# A minibinder against an ArsR-type helix-turn-helix protein

A single phenylalanine, projecting from a target helix, was the most distinctive residue of this site: side chains from the second and third helices of a 65-residue minibinder converged on it. The target was an HTH arsR-type domain-containing protein from Hyphomicrobiales.

Target sequence: MKQLFHPEIEDVLPADVFAALGDPIRLGILVSLADCDEVDKARCGAFTELASPSLLSYHFAKLREAGITRSRAEGTVRFLSIRRDEFERRFPGLLDSVIETARRDPSVPRIKIDV

Starting binder sequence: MKKFSEFKKELEEIFKKYGVSPEEQKKLLDFIEEGFDYKALADTEYTETLLDALLLFIENYIKKQ

A model of the two together, with the target as the first chain:
């Protein structure tokens, strides 16, 4: 598989971040990744109960283009992870506040990621 | 969806609660306003969760000062 475009974190605008996080499905993806026991081991296929494949691709792209997630291909499998250290450098404390708030919101859909 | 005007009122209450200087209020408002520019608003569905997360973020930032 080809690698996807990931913005340099310093090029990420606050507007891109707020747009990416203003959606309950994307918040659910973020919280599910944050709760995953093994970093960088979450398969993109783990999220299929949240949305159709085409809608998931759209949501994954919005998170990636906002500098929040990294997509990595290994053979025929694609993995998704949070760019935690880079994002914290750019927006200190913001990601933790979003995750904390989303964890407490029952309207945010969540999945258990089996690694 | 929480209206932005309601968010701004809650933010003003936080500024009053902690005695935030006019200079620091401007810095925090500039960050928020950059994030809600017109072009980004056209591509988003804001949720109460995002606005609540921003209030939490700002309050925690202020308390660490």

That phenylalanine, F18, was surrounded by the binder's F31, F36, L50 and L54. The binder's third helix also lay along the target from G93 to D105, presenting T49, A53, L56 and F57. Each variant was made from the best design so far and compared with it. All structures and binding effects here were predicted by computation, and none was measured.

## The hydrophobic cluster around target F18

The first variant swapped L to K at position 50, in the binder's third helix, where the leucine had rested against target F18. Predicted affinity decreased sharply, and the binder could no longer be placed on the target with confidence. The likely cause was the cost of bringing a charged amine into a hydrophobic cluster.

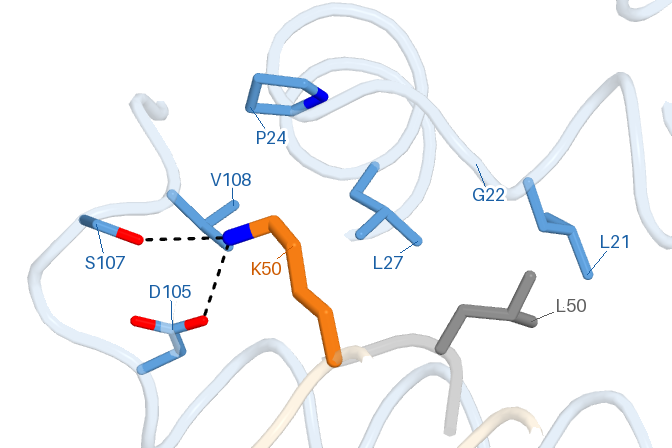
The swap of L to K at position 50, with the old side chain in gray, the new one in orange and target residues, including L21, G22, L27 and D105, in blue. Each close-up shows one of several predicted models, with close polar atoms joined by dashes; the description keeps to bonds found in a majority of the models.

The next variant combined F to W at position 31 with F to H at position 57. From the second helix, F31 had touched target P14, F18 and F91, while F57 in the third had covered target G93 and L94. The pair was computed to be strongly unfavorable, and no reliable complex emerged. The larger indole may have been crowded, or histidine may have been too polar, but the effects could not be separated.

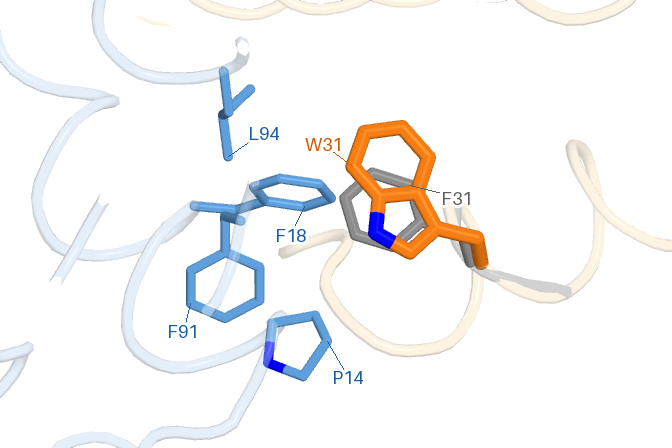
F to W at position 31, with the variant laid onto the earlier design's pose beside target P14, F18, F91 and L94.

In the second helix, F to D at position 36 replaced another ring that had leaned on target F18. This variant underperformed in silico by a wide margin, and its position on the target was uncertain. A short carboxylate presumably made a poor substitute for ring-against-ring packing.

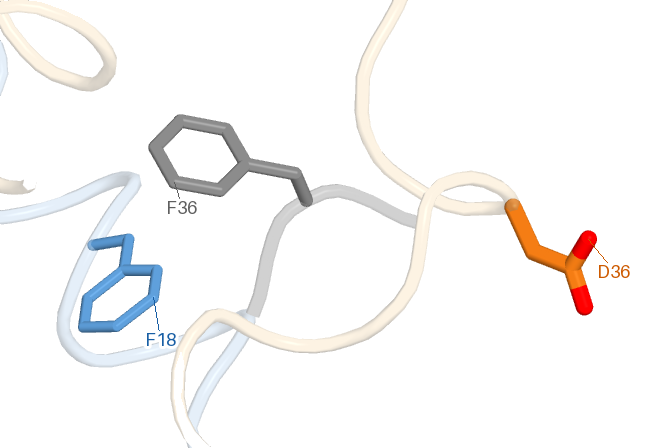
F to D at position 36 near target F18, with the variant superposed on the earlier design's pose.

## The third helix and the loop leading into it

T to I at position 47 came together with T to Q at position 49. In the loop, T47 had only grazed target G22 and D23, whereas T49 in the helix had nestled among target L27, T101 and A102 and hydrogen-bonded to D105. The combination was predicted to be highly deleterious and gave no trustworthy binding mode. Glutamine may have been too long for the threonine's niche, although the isoleucine could also have been responsible.

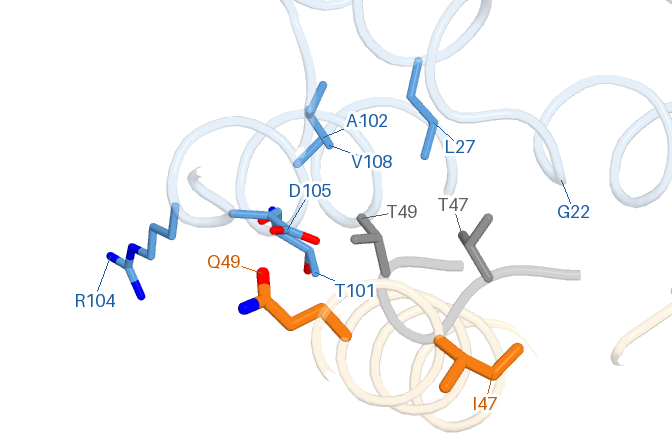
T to Q at position 49 and T to I at position 47, with target G22, L27, T101, A102 and D105.

Another variant paired L to V at position 50 with N to H at position 60, both in the third helix. L50 had contacted target F18, and N60 had just brushed target S97. Predicted affinity fell steeply, leaving no well-defined interface to inspect. Valine is shorter than leucine and less at home in a helix, a plausible explanation that did not rule out the histidine.

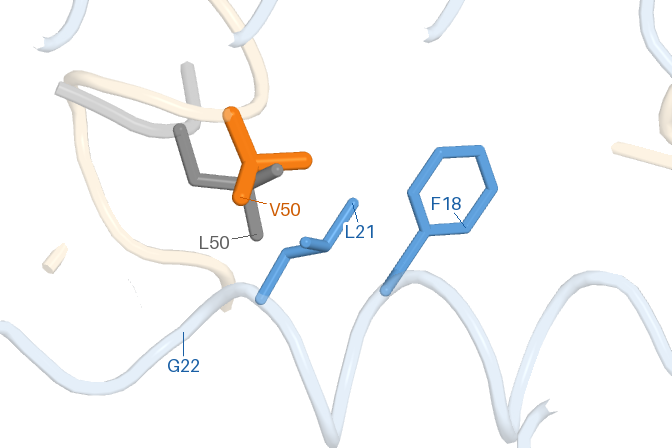
L to V at position 50, shown with target F18, L21 and G22.

T to E at position 49 was then combined with L to N at position 56. T49 had supplied the hydrogen bond to target D105, and L56, two helical turns along, had lain against target S97 and E100. The result was computed to be very unfavorable, with no dependable placement of the binder. Glutamate might have repelled D105, and asparagine would have offered less nonpolar surface and less support for the helix.

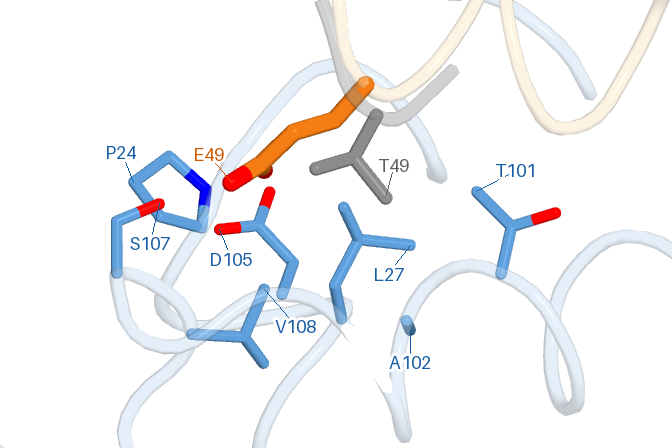
T to E at position 49, overlaid on the earlier design's pose among target L27, T101, A102 and D105.

The same sites next received T to R at position 49 and L to R at position 56, again replacing the threonine beside target D105 and the leucine beside target E100. This variant heavily underperformed in silico. No convincing complex formed, despite the acidic partners nearby. Arginine may simply have been too large for the niche at position 49, though neither swap was tested alone.

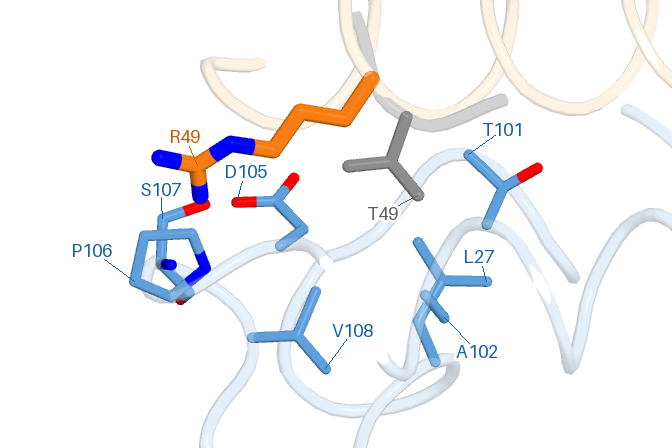
T to R at position 49, with the variant placed on the earlier design's pose near target L27, T101, D105 and V108.

## The rim at target A15 and P92

One variant carried D to E at position 37, in the loop after the second helix, and Y to Q at position 61, late in the third. Neither original residue had made a consistent contact with the target. Predicted affinity increased greatly, and this became the best design so far, with both swaps carried forward.

E37 now packed against target A15, and Q61 hydrogen-bonded to the backbone of target P92. Glutamate's extra methylene probably supplied reach, while the glutamine amide was a suitable donor for a backbone carbonyl. Because the swaps came together, neither could be given the credit alone.

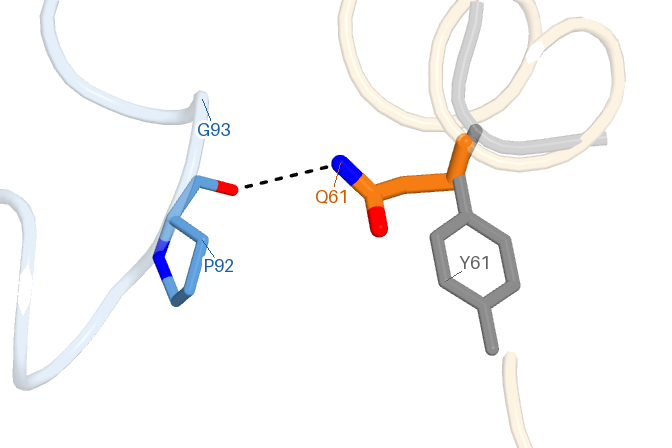
Y to Q at position 61, next to target P92 and G93.

## The central face, from target F18 to L94

On this new background, L to F at position 54 altered a third-helix residue that had packed against target F18. The swap was predicted to be strongly deleterious, and the binder lost its well-defined position. Since phenylalanine is also hydrophobic, the trouble was probably its greater bulk and rigid shape.

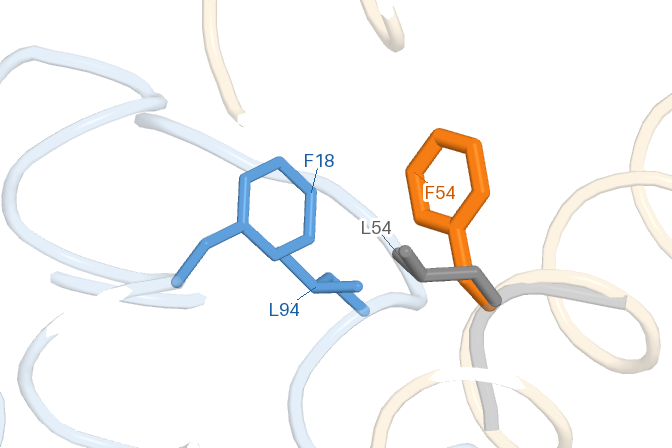
L to F at position 54, with target F18 and L94.

The same contact with target F18 was changed by L to K at position 54. Here too, predicted affinity dropped a long way, and the complex could not be modelled reliably. Lysine is flexible, but burying its charge would be costly. Together with the phenylalanine result, this suggested that the position needed both nonpolar character and moderate size.

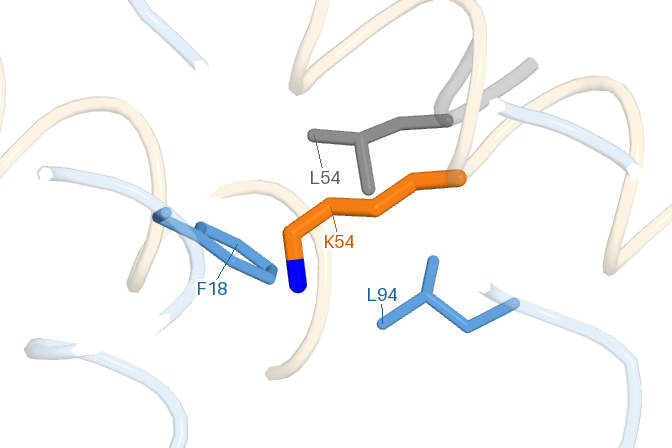
L to K at position 54, superposed on the earlier design's pose beside target F18 and L94.

With F to S at position 57, the ring that had covered target G93 and L94 gave way to a small hydroxyl-bearing side chain. The change was computed to be highly unfavorable, and no credible binding mode remained. Glycine leaves the backbone open for a flat ring to lie on, and serine probably could not cover that surface.

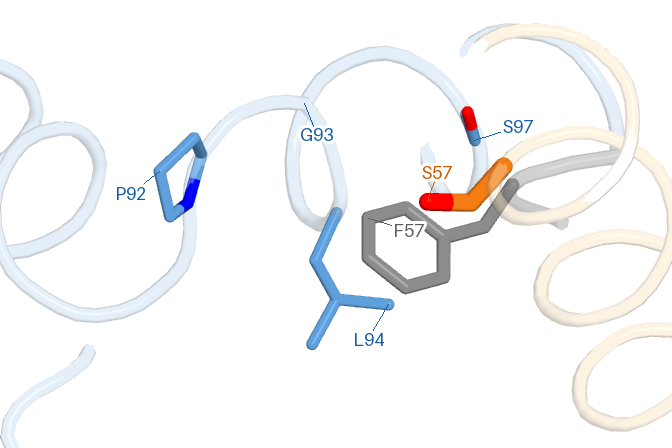
F to S at position 57, facing target P92, G93, L94 and S97.

## The end of the second helix

F to P at position 36 exchanged the phenylalanine that had met target F18 from the end of the second helix. The variant underperformed severely in silico. Proline made no persistent target contact, and the losses spread: binder F31 left F18, E37 left target A15, and T47 lost a hydrogen bond to the target's G22 backbone that was present in the best design so far. As with aspartate here, the missing ring was a likely cause, perhaps compounded by proline's constraint on the backbone.

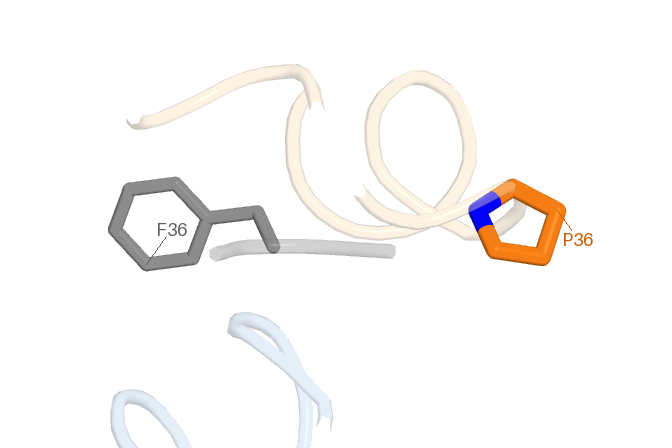
F to P at position 36, with the old binder laid onto the new pose and no target residue near enough to be drawn.

Next door in the loop, E to Y at position 37 replaced the glutamate that had rested on target A15. There was a large decrease in predicted affinity. Tyrosine only skimmed A15, so glutamate was the one residue tried here that packed against it. Its length and flexibility may have mattered, although so small a contact did not fully explain the size of the loss.

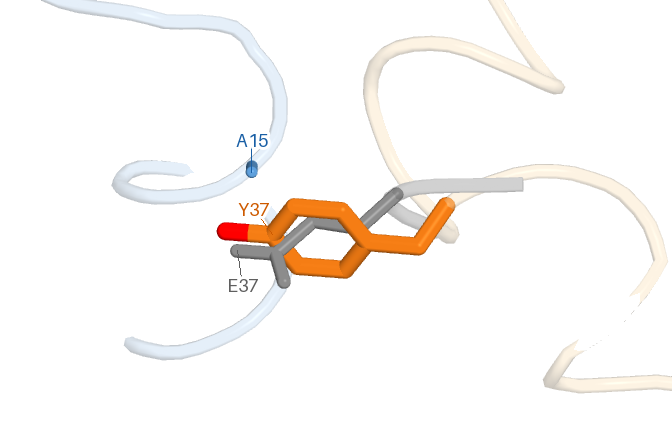
E to Y at position 37, beside target A15.

## The middle of the third helix

L to F at position 50 and L to F at position 54 together put rings in place of the leucines that had adjoined target F18. This was predicted to be very deleterious, and the binder's placement became uncertain. Overcrowding seemed likely. The swap at position 54 had already caused a large loss by itself, so the variant said little about phenylalanine at position 50.

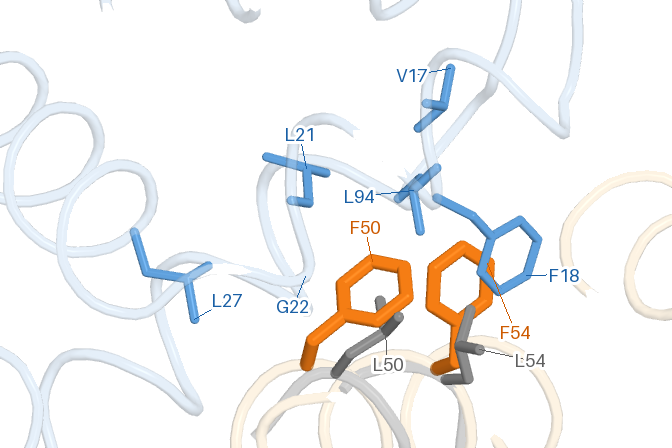
L to F at positions 50 and 54, with target V17, F18, L21, G22, L27 and L94.

A to L at position 53 enlarged a side chain whose methyl group had sat against target V98 and T101. Predicted affinity decreased greatly, and no clear docking arrangement survived. The binder and target helices probably approached too closely here to admit a leucine.

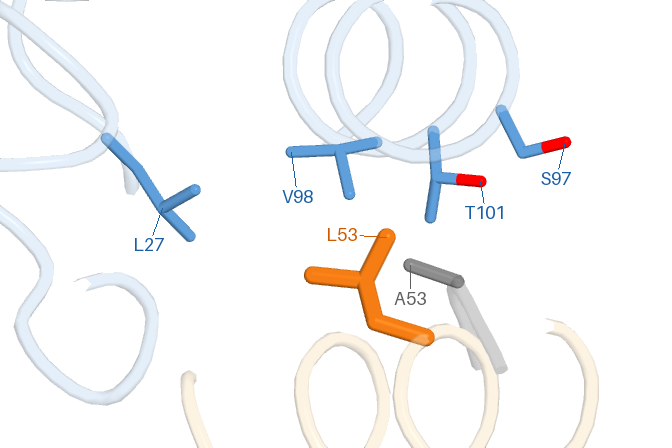
A to L at position 53, among target L27, S97, V98 and T101.

## The flanks at target G22 and E100

In the loop before the third helix came T to N at position 47. In the best design so far, the threonine had packed against target G22 and hydrogen-bonded to its backbone. The variant outperformed that design in silico and took its place, so N47 was carried forward.

Asparagine kept the packing against G22 but not the hydrogen bond, so the contacts did not explain the gain. One possibility was that asparagine, which tolerates backbone angles that threonine disfavors, suited the loop better.

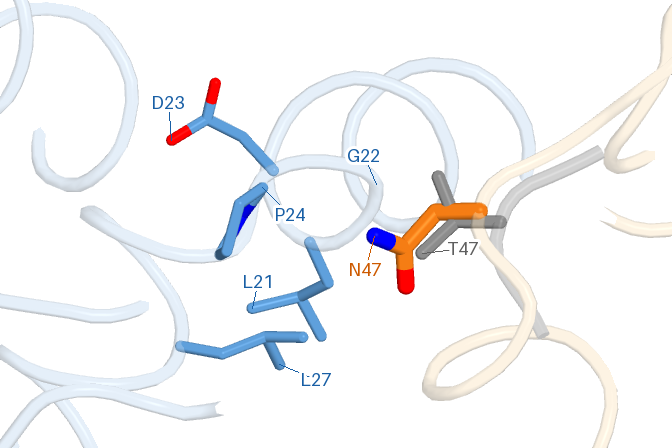
T to N at position 47, near target L21, G22, D23, P24 and L27.

L to I at position 54 was combined with L to R at position 56. L54 had touched target F18, and L56 had touched target S97 and E100. The pair was computed to be unfavorable, though less drastically than the earlier losses, and was not kept.

I54 still met F18, and binder L50 gained a contact with target L21. R56 retained the packing on S97 and E100, formed a salt bridge with E100 and hydrogen-bonded to target T101, but it also approached the positive charge of target R104. That repulsion, the cost of stripping water from arginine, or isoleucine's branching close to the helix backbone could have outweighed the added contacts.

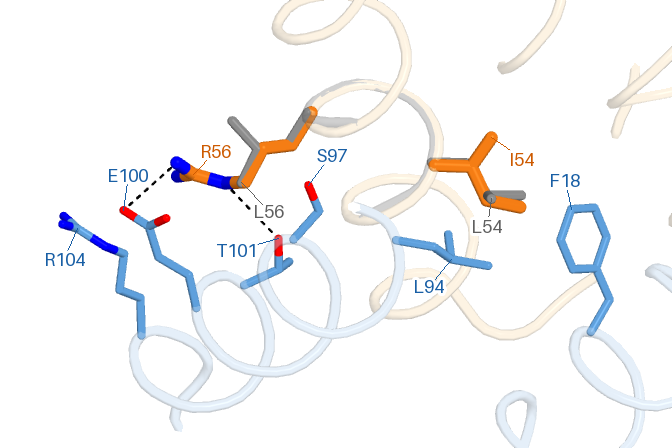
L to R at position 56 and L to I at position 54, with target F18, L94, S97, E100, T101 and R104.

## The whole interface

The best design overall carried D to E at position 37, T to N at position 47 and Y to Q at position 61. It far outperformed the starting design in silico, and its interface was predicted with confidence.

Final binder sequence: MKKFSEFKKELEEIFKKYGVSPEEQKKLLDFIEEGFEYKALADTEYNETLLDALLLFIENQIKKQ

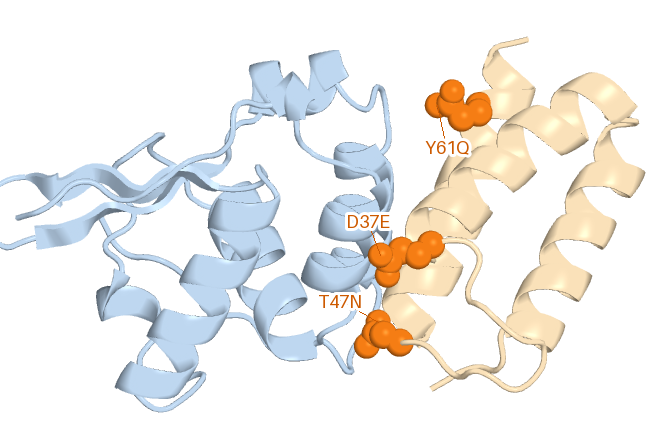
The whole final complex, with the target in pale blue, the binder in pale orange and the side chains that differ from the start as orange spheres.

The predictions favored a closely fitted hydrophobic cluster around target F18, with phenylalanines at binder positions 31 and 36 and leucines at 50 and 54. Along the neighboring target surface, they favored a small residue at 53 against V98 and T101, and a phenyl ring at 57 over G93 and L94. Binder T49, hydrogen-bonded to target D105, and binder L56 completed that face, although the support for them, as for F31, came only from paired swaps.

At the rim, the predictions preferred polar side chains: glutamate at 37 reaching target A15, asparagine at 47 beside target G22, and glutamine at 61, tested only in a pair, meeting the backbone of target P92. They argued against charge next to F18, extra bulk at 53 or 54, and loss of the rings at 36 or 57.